Designing a minibinder against peptidyl-tRNA hydrolase

The target was peptidyl-tRNA hydrolase, an enzyme that recycles tRNA by cutting off unfinished peptides.

Target sequence: MGISDWIKKVASAQVKQAIIVRTDLELGKGKLAGQVAHASVAGYRKVLSHFPDVARKWEEEGEKKVVLKISGEKAMLTLFEQAKDAGIPASLIHDAGLTQITPGTATCFSMGPWKEEEIDKLTSELKLL

The site combined a largely hydrophobic helix face (target I3, W6, I7, V10 and A11), the stretch from target S49 to K57, and a charged region including target E81, K84, D85, K115 and E118. The binder was a helical protein of 89 residues.

Starting binder sequence: SEQDFEDLAPIAEEIFGLLENRGDELSFEEMVNALLGAIDKYIKDKRLAKELKDVAKQQYEYYKDDDRLSLAQKIPRVLEPMIFHVAQQ

Structure prediction before any mutation:
């Protein structure tokens, strides 16, 4: 791919935020929604702080989000480390206030907002919540 | 503008060329300094040049202490936000 073609591909790239939630914890709908909201805000703040042009593109394009499910802490943390190894801004959420699970339990994490193509490479096998 | 996109091409060509030819001997800081020079060389609009250099410096600050990514992985991370910046003008 030539440099000019690469520039055009990047300029037209879609940006989204992926939020990965643990379904094995069986959180109630309200608690799950709150954790997802937390992950979204934390992810946005990180990207805005370090990559404001990426954050602006996401905002201007409608703040596309996908919420994906994963089962098990080990699987979720492995994916979180893969996002970090790929250089994708990622934010891990713990909830010390859950009375039904151990305090400090990792419940979900966000990737991005970031280029959709890079997020898809890590999440293509996951299903929507 | 379309001319601003066209001016990004020689910048990217110079930086990817430097990475290919001397990437095993240059630090991330040295590569970003070369990028700042290339921006000044090819972007005639001084306001845009300053804006793009600020974008590049911000990506440098984020990745400078990262020891997971190679230099070859960091360079596109610096260049791509510059492209987004121009696209939003």
């Amino acid at each position: 791919m030539g440099i000019s073609d690469w520039i055009k591909k990047v300029a037209s790239a879609q940006v989204k935020q992926a939020i990965i939630v643990r379904t094995d914890l069986e959180l109630g709908k309200g608690k799950l929604a709150g954790q997802v909201a937390h992950a979204s805000v934390a992810g946005y703040r990180k990207v805005l702080s370090h990559f404001p042009d990426v954050a602006r593109k996401w905002e201007e394009e409608g703040e596309k989000k996908v919420v994906l499910k994963i089962s098990g802490e080990k699987a979720m943390l492995t994916l979180f480390e893969q996002a970090k190894d790929a250089g994708i801004p990622a934010s891990l959420i713990h909830d010390a206030g859950l009375t039904q699970i151990t305090p400090g339990t990792a419940t979900c994490f966000s990737m991005g907002p970031w280029k959709e193509e890079e997020i898809d490479k890590l999440t293509s096998e996951l299903k929507l919540l | 503008s379309e001319q601003d996109f066209e001016d990004l091409a020689p910048i990217a060509e110079e930086i990817f060329g430097l990475l290919e030819n001397r990437g095993d001997e240059l630090s991330f800081e040295e590569m970003v300094n070369a990028l700042l020079g290339a921006i000044d060389k090819y972007i005639k609009d001084k306001r845009l040049a300053k804006e793009l250099k600020d974008v590049a410096k911000q990506q440098y600050e984020y990745y400078k202490d990262d020891d997971r990514l190679s230099l070859a992985q960091k360079i596109p991370r610096v260049l791509e936000p510059m492209i987004f910046h121009v696209a939003q003008q």

Each candidate made one or two replacements in the running best, which at first was the starting design. Nothing was measured in a lab: all structures were predicted, and each effect was judged from the computed interface.

Candidate 1. With A9V in helix 1 and Y63A in helix 3, the predicted interaction kept about the strength of the running best. Binder V9 rested against target S4 and I7, which alanine had only grazed, while A63 gave up contact with target F51 and a hydrogen bond to the target G87 backbone. A gain may have offset a loss, and neither replacement was kept.

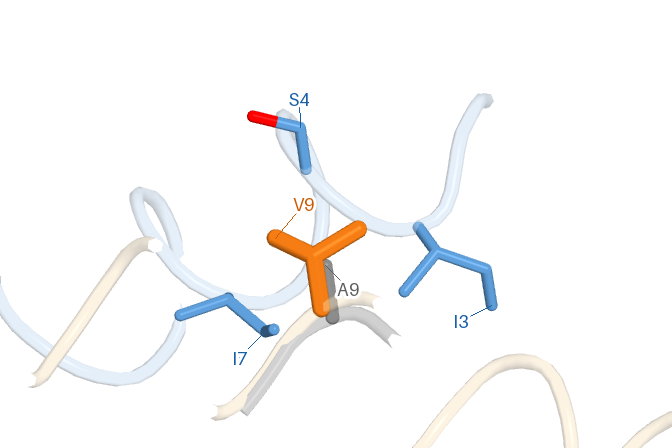
A9V beside target I3, S4 and I7, with the old side chain gray, the new one orange and target residues blue. In every panel, a dashed line is a polar contact in that particular model; some don't hold up in repeat predictions, and the text doesn't count them.

Candidate 2. Upon R68V in a loop and E80H in helix 4, the complex was predicted to form less readily. Binder R68 had made salt bridges with target E81 and D85, and binder E80 with target K115. Both new side chains still touched the target but formed no salt bridges. Lost charge pairing was a likely cause, though its share at each position was unknown. The pair was dropped.

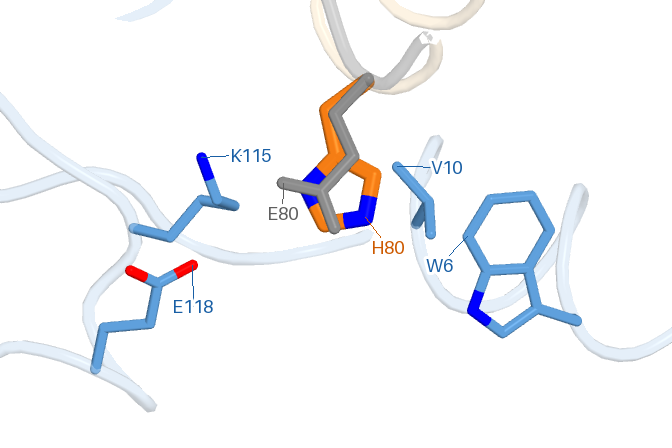
E80H with target W6, V10, K115 and E118.

Candidate 3. Following Q58Y and Y63H, both in helix 3, the binder was expected to bind more tightly. Binder Y58 kept glutamine's hydrogen bond to the target S49 backbone and added one to target H50, while losing contact with target P52. Binder H63 only brushed target F51 and lacked the bond to target G87. The new hydrogen bond may have helped, but neither replacement was tested alone. Both entered the running best.

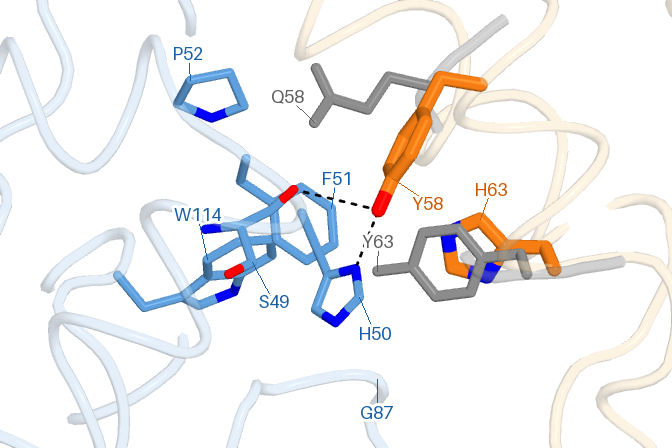
Q58Y and Y63H among target S49, H50, F51, P52, G87 and W114.

Candidate 4. With Y62H in helix 3, predicted binding went down sharply. Binder Y62 had lain against target H50 and F51. Histidine kept the first contact and bonded to the target S49 backbone but left F51, and binder Y58 lost its hydrogen bond to target H50. The larger ring probably suited this aromatic patch better, and tyrosine stayed.

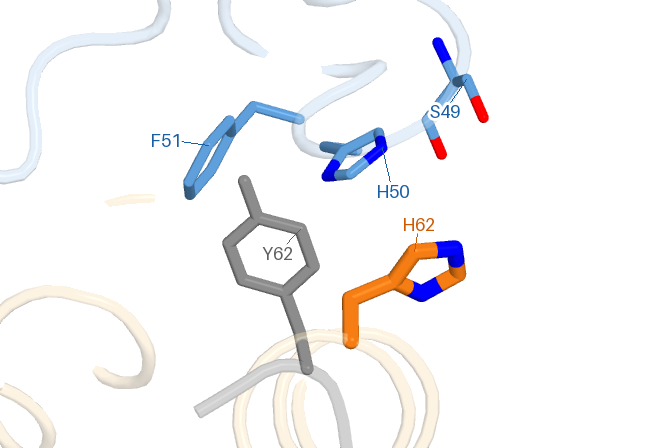
Y62H beside target S49, H50 and F51.

Candidate 5. The modelled interaction made by the E80F and F84Y variant lost much strength against the running best. In helix 4, binder F80 lacked the salt bridge to target K115 and the contact with target W6. Binder Y84 left target K115 and reached target A11 and D53. Removing a charge partner or adding a hydroxyl near nonpolar residues could each have hurt, and both replacements were discarded.

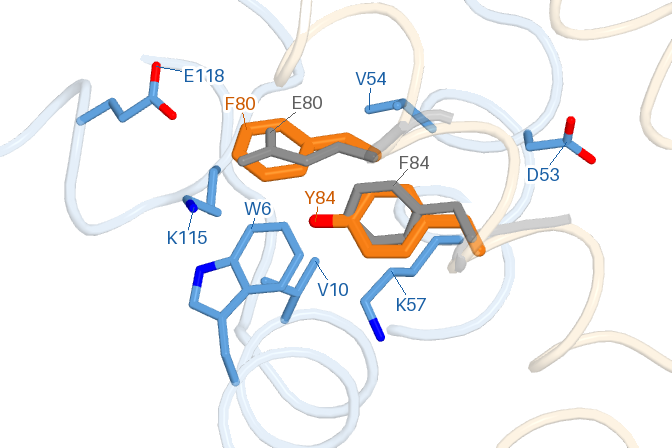
E80F and F84Y among target W6, V10, D53, V54, K57, K115 and E118.

Candidate 6. Upon A9V in helix 1 and H85R in helix 4, the complex was predicted to form more readily. Binder V9 again met target S4 and I7. Binder H85 had leaned on target D53, and the positively charged arginine added a salt bridge to it. Either change could have contributed, and both were carried forward.

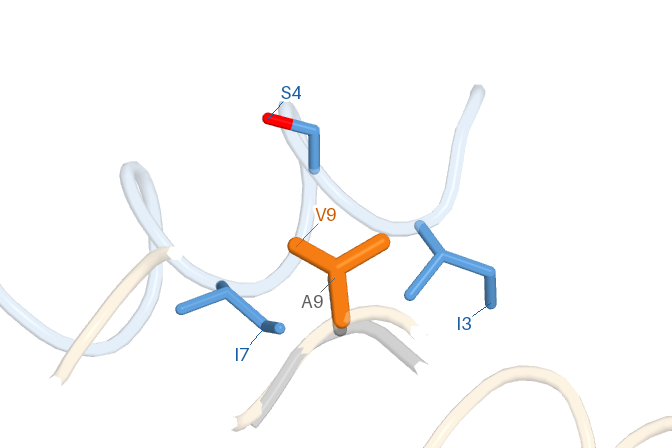
A9V next to target I3, S4 and I7.

Candidate 7. Following R68H in the loop, the binder was expected to bind far less tightly. Histidine touched target D85 and hydrogen-bonded to the target K84 backbone, but the salt bridges to target E81 and D85 disappeared. Shorter and mostly uncharged, it apparently could not serve this acidic pair as arginine had. Arginine was retained.

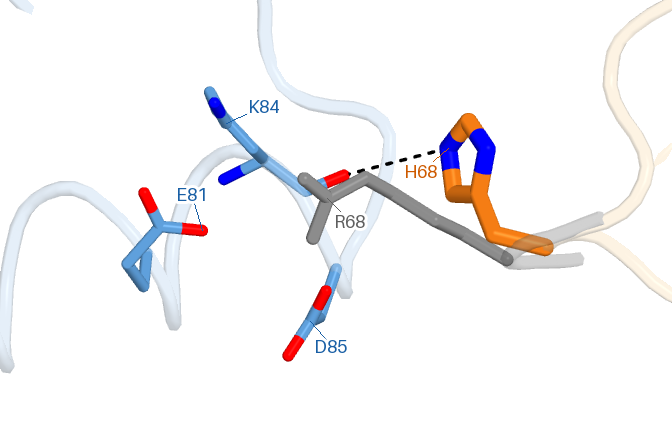
R68H with target E81, K84 and D85.

Candidate 8. With N21E in helix 1 and R68H, computed binding went down steeply. Binder position 21 made no lasting contact with the target before or after. Binder H68 lay against target D85 without either salt bridge, which probably sufficed to explain the drop. Neither replacement was kept.

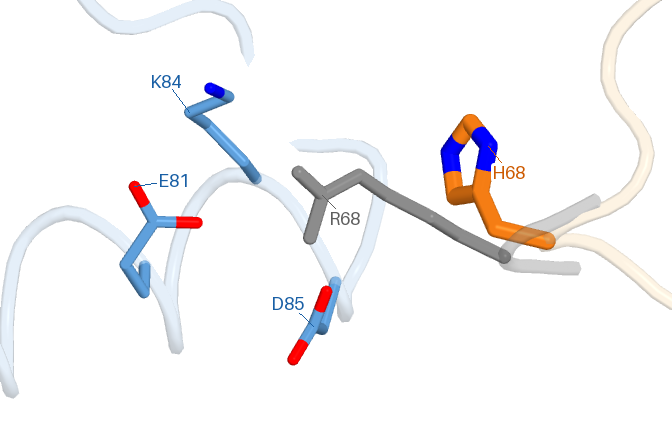
R68H beside target E81, K84 and D85.

Candidate 9. The predicted interaction made by the E13D and R68H variant was far weaker than that of the running best. In helix 1, the shorter binder D13 scarcely reached target I3, on which glutamate had rested. Binder H68 again exchanged its salt bridges for a backbone hydrogen bond, obscuring any separate cost of E13D. Both were set aside.

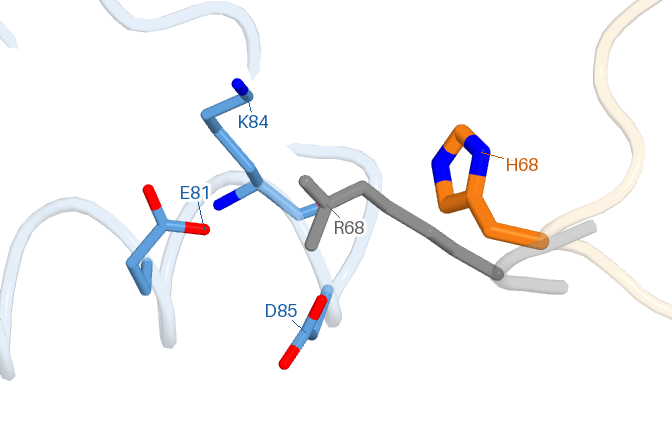
R68H near target E81, K84 and D85.

Candidate 10. Upon H63N in helix 3 and E80D in helix 4, the complex was predicted to form less readily. Binder position 63 still only grazed target F51. Binder D80 preserved the salt bridge to target K115 but lost target W6, and binder Y58 lost its hydrogen bond to target H50. Glutamate's length may therefore have mattered alongside its charge, although the pairing left this uncertain. The running best was unchanged.

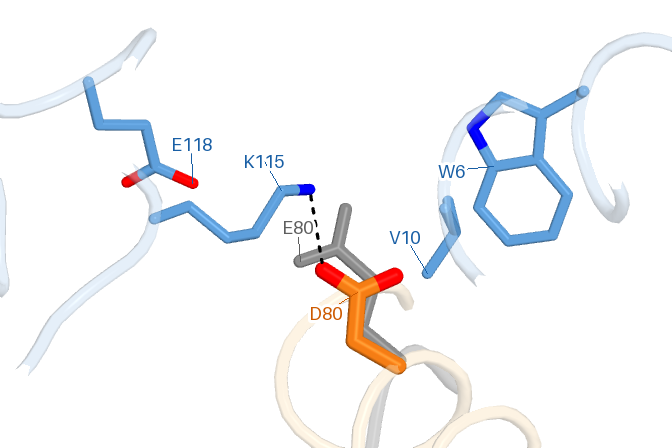
E80D with target W6, V10, K115 and E118.

Candidate 11. Following Q88A near the end of helix 4, the binder was expected to bind more tightly. Binder Q88 had hydrogen-bonded to target R56 and the target D53 backbone, whereas alanine hardly reached D53. These lost contacts did not explain the improvement. Q88A joined the running best.

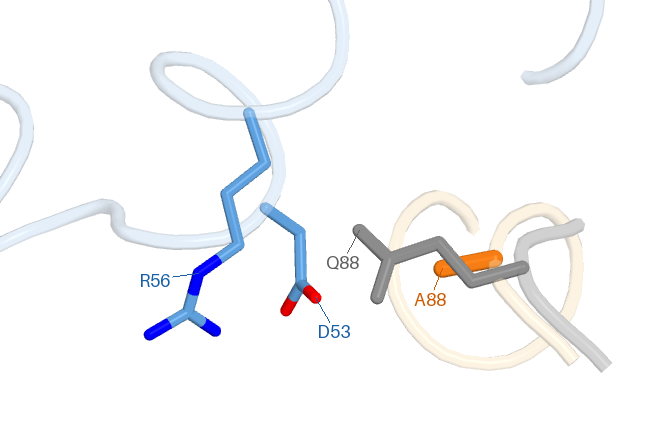
Q88A beside target D53 and R56.

Candidate 12. With R68H in the new running best, predicted binding went down sharply. As in candidate 7, a hydrogen bond to the target K84 backbone seemed a poor substitute for the salt bridges to target E81 and D85. Arginine stayed.

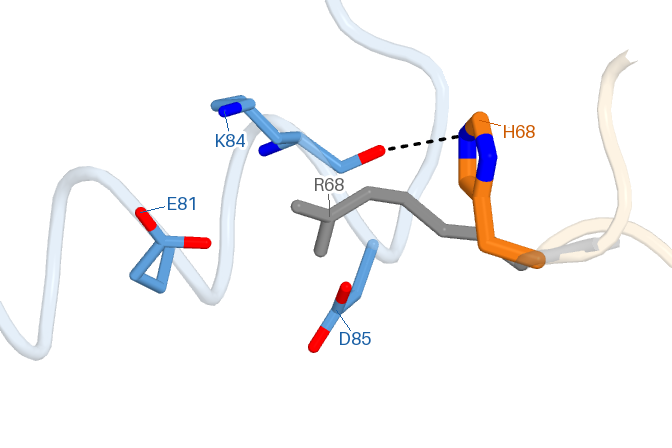
R68H alongside target E81, K84 and D85.

Candidate 13. The modelled interaction made by the E2Q and R68H variant lost a great deal of strength. In helix 1, binder Q2 gave up only a glancing contact with target K8. Binder H68 again lacked both salt bridges, the likelier cause given its effect alone. Neither replacement was adopted.

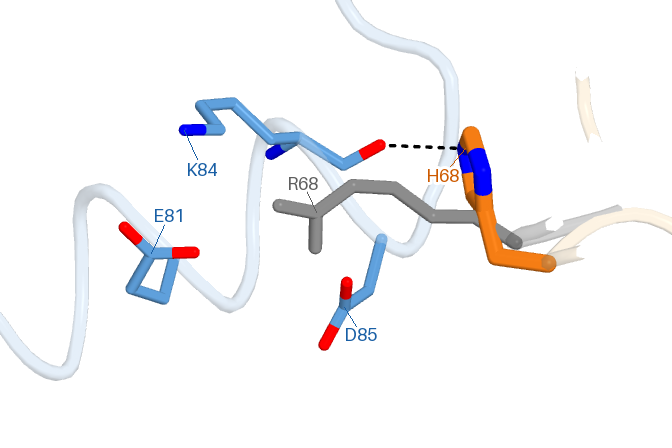
R68H shown with target E81, K84 and D85.

Candidate 14. Upon E13D and R68H, now in the presence of binder A88, the complex was predicted to form far less readily. Binder D13 largely withdrew from target I3, and binder H68 only skimmed target D85. The missing salt bridges were again the simplest explanation, and the pair was dropped.

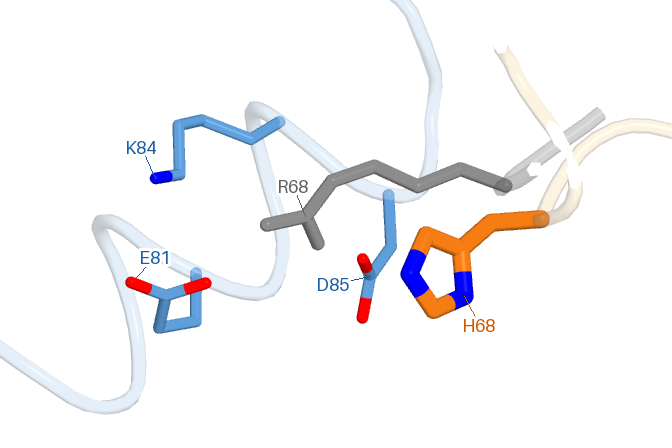
R68H next to target E81, K84 and D85.

Candidate 15. With E13F in helix 1 and F84Y in helix 4, computed binding went down. Binder F13 met target I3 as glutamate had. Binder Y84 traded target K115 for target D53, as in candidate 5, and binder Y58 lost its hydrogen bond to target H50. The added hydroxyl may have shifted the ring unfavorably, but F84Y was never tested alone. Both replacements were discarded.

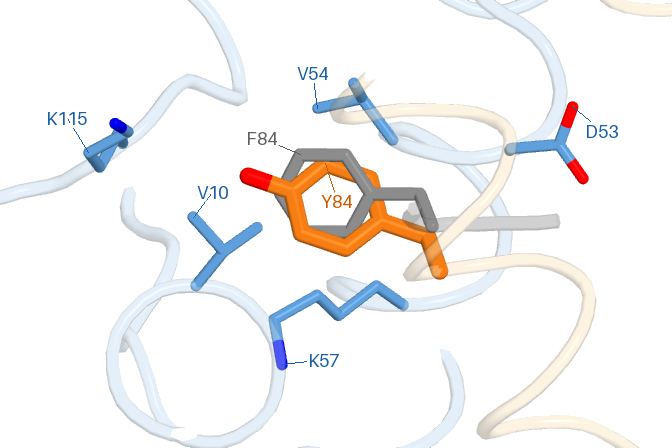
F84Y among target V10, D53, V54, K57 and K115.

Candidate 16. Following P76I in helix 4, the binder was expected to bind less tightly. Proline had made no persistent target contact, and isoleucine merely brushed target W6, so the contacts offered no explanation. Proline may have helped set the local backbone shape, and it was retained.

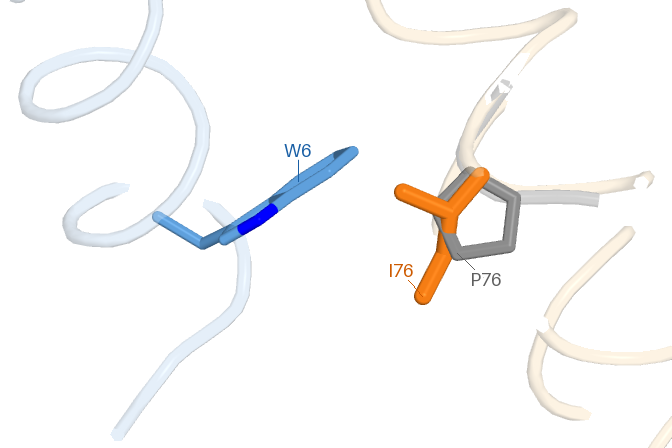
P76I near target W6.

The overall best was candidate 11, which carried A9V, Q58Y, Y63H, H85R and Q88A. It was predicted to bind far better than the starting design, and its interface was modelled with confidence.

Final binder sequence: SEQDFEDLVPIAEEIFGLLENRGDELSFEEMVNALLGAIDKYIKDKRLAKELKDVAKYQYEYHKDDDRLSLAQKIPRVLEPMIFRVAAQ

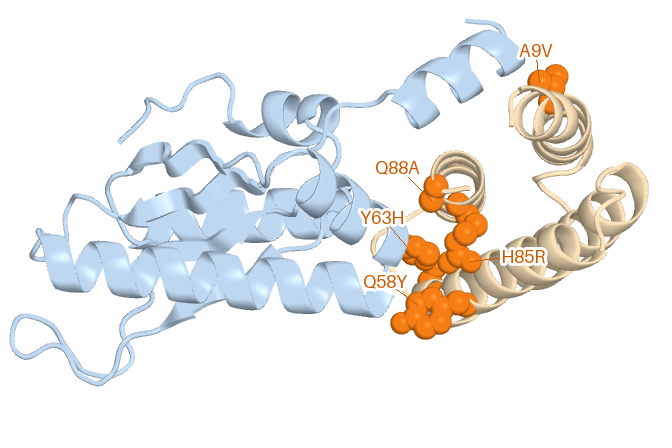
The final complex, with the target pale blue, the binder pale orange and side chains that differ from the start as orange spheres.

Against this target, the predictions favored nonpolar packing supported by long, charged side chains. The clearest preferences were arginine at binder position 68, bridging target E81 and D85, and tyrosine at 62, covering target H50 and F51. Histidine was very costly at either position. Binder F5, F16, L79 and I83 covered the target's hydrophobic helix face, although they were never varied.

Less certainly, because the evidence came from paired replacements, the predictions favored glutamate at binder position 80 for target W6 and K115, and phenylalanine at 84 for target V10, V54, K57 and K115. The same caution applied to binder Y58 for target S49 and H50, binder R85 for target D53, and binder V9 beside target S4. Single replacements favored alanine over glutamine at binder position 88 and proline over isoleucine at 76, despite little or no target contact. The changes to avoid were those that removed the salt bridges, shortened the side chains making them, or shrank the aromatic side chain at binder position 62.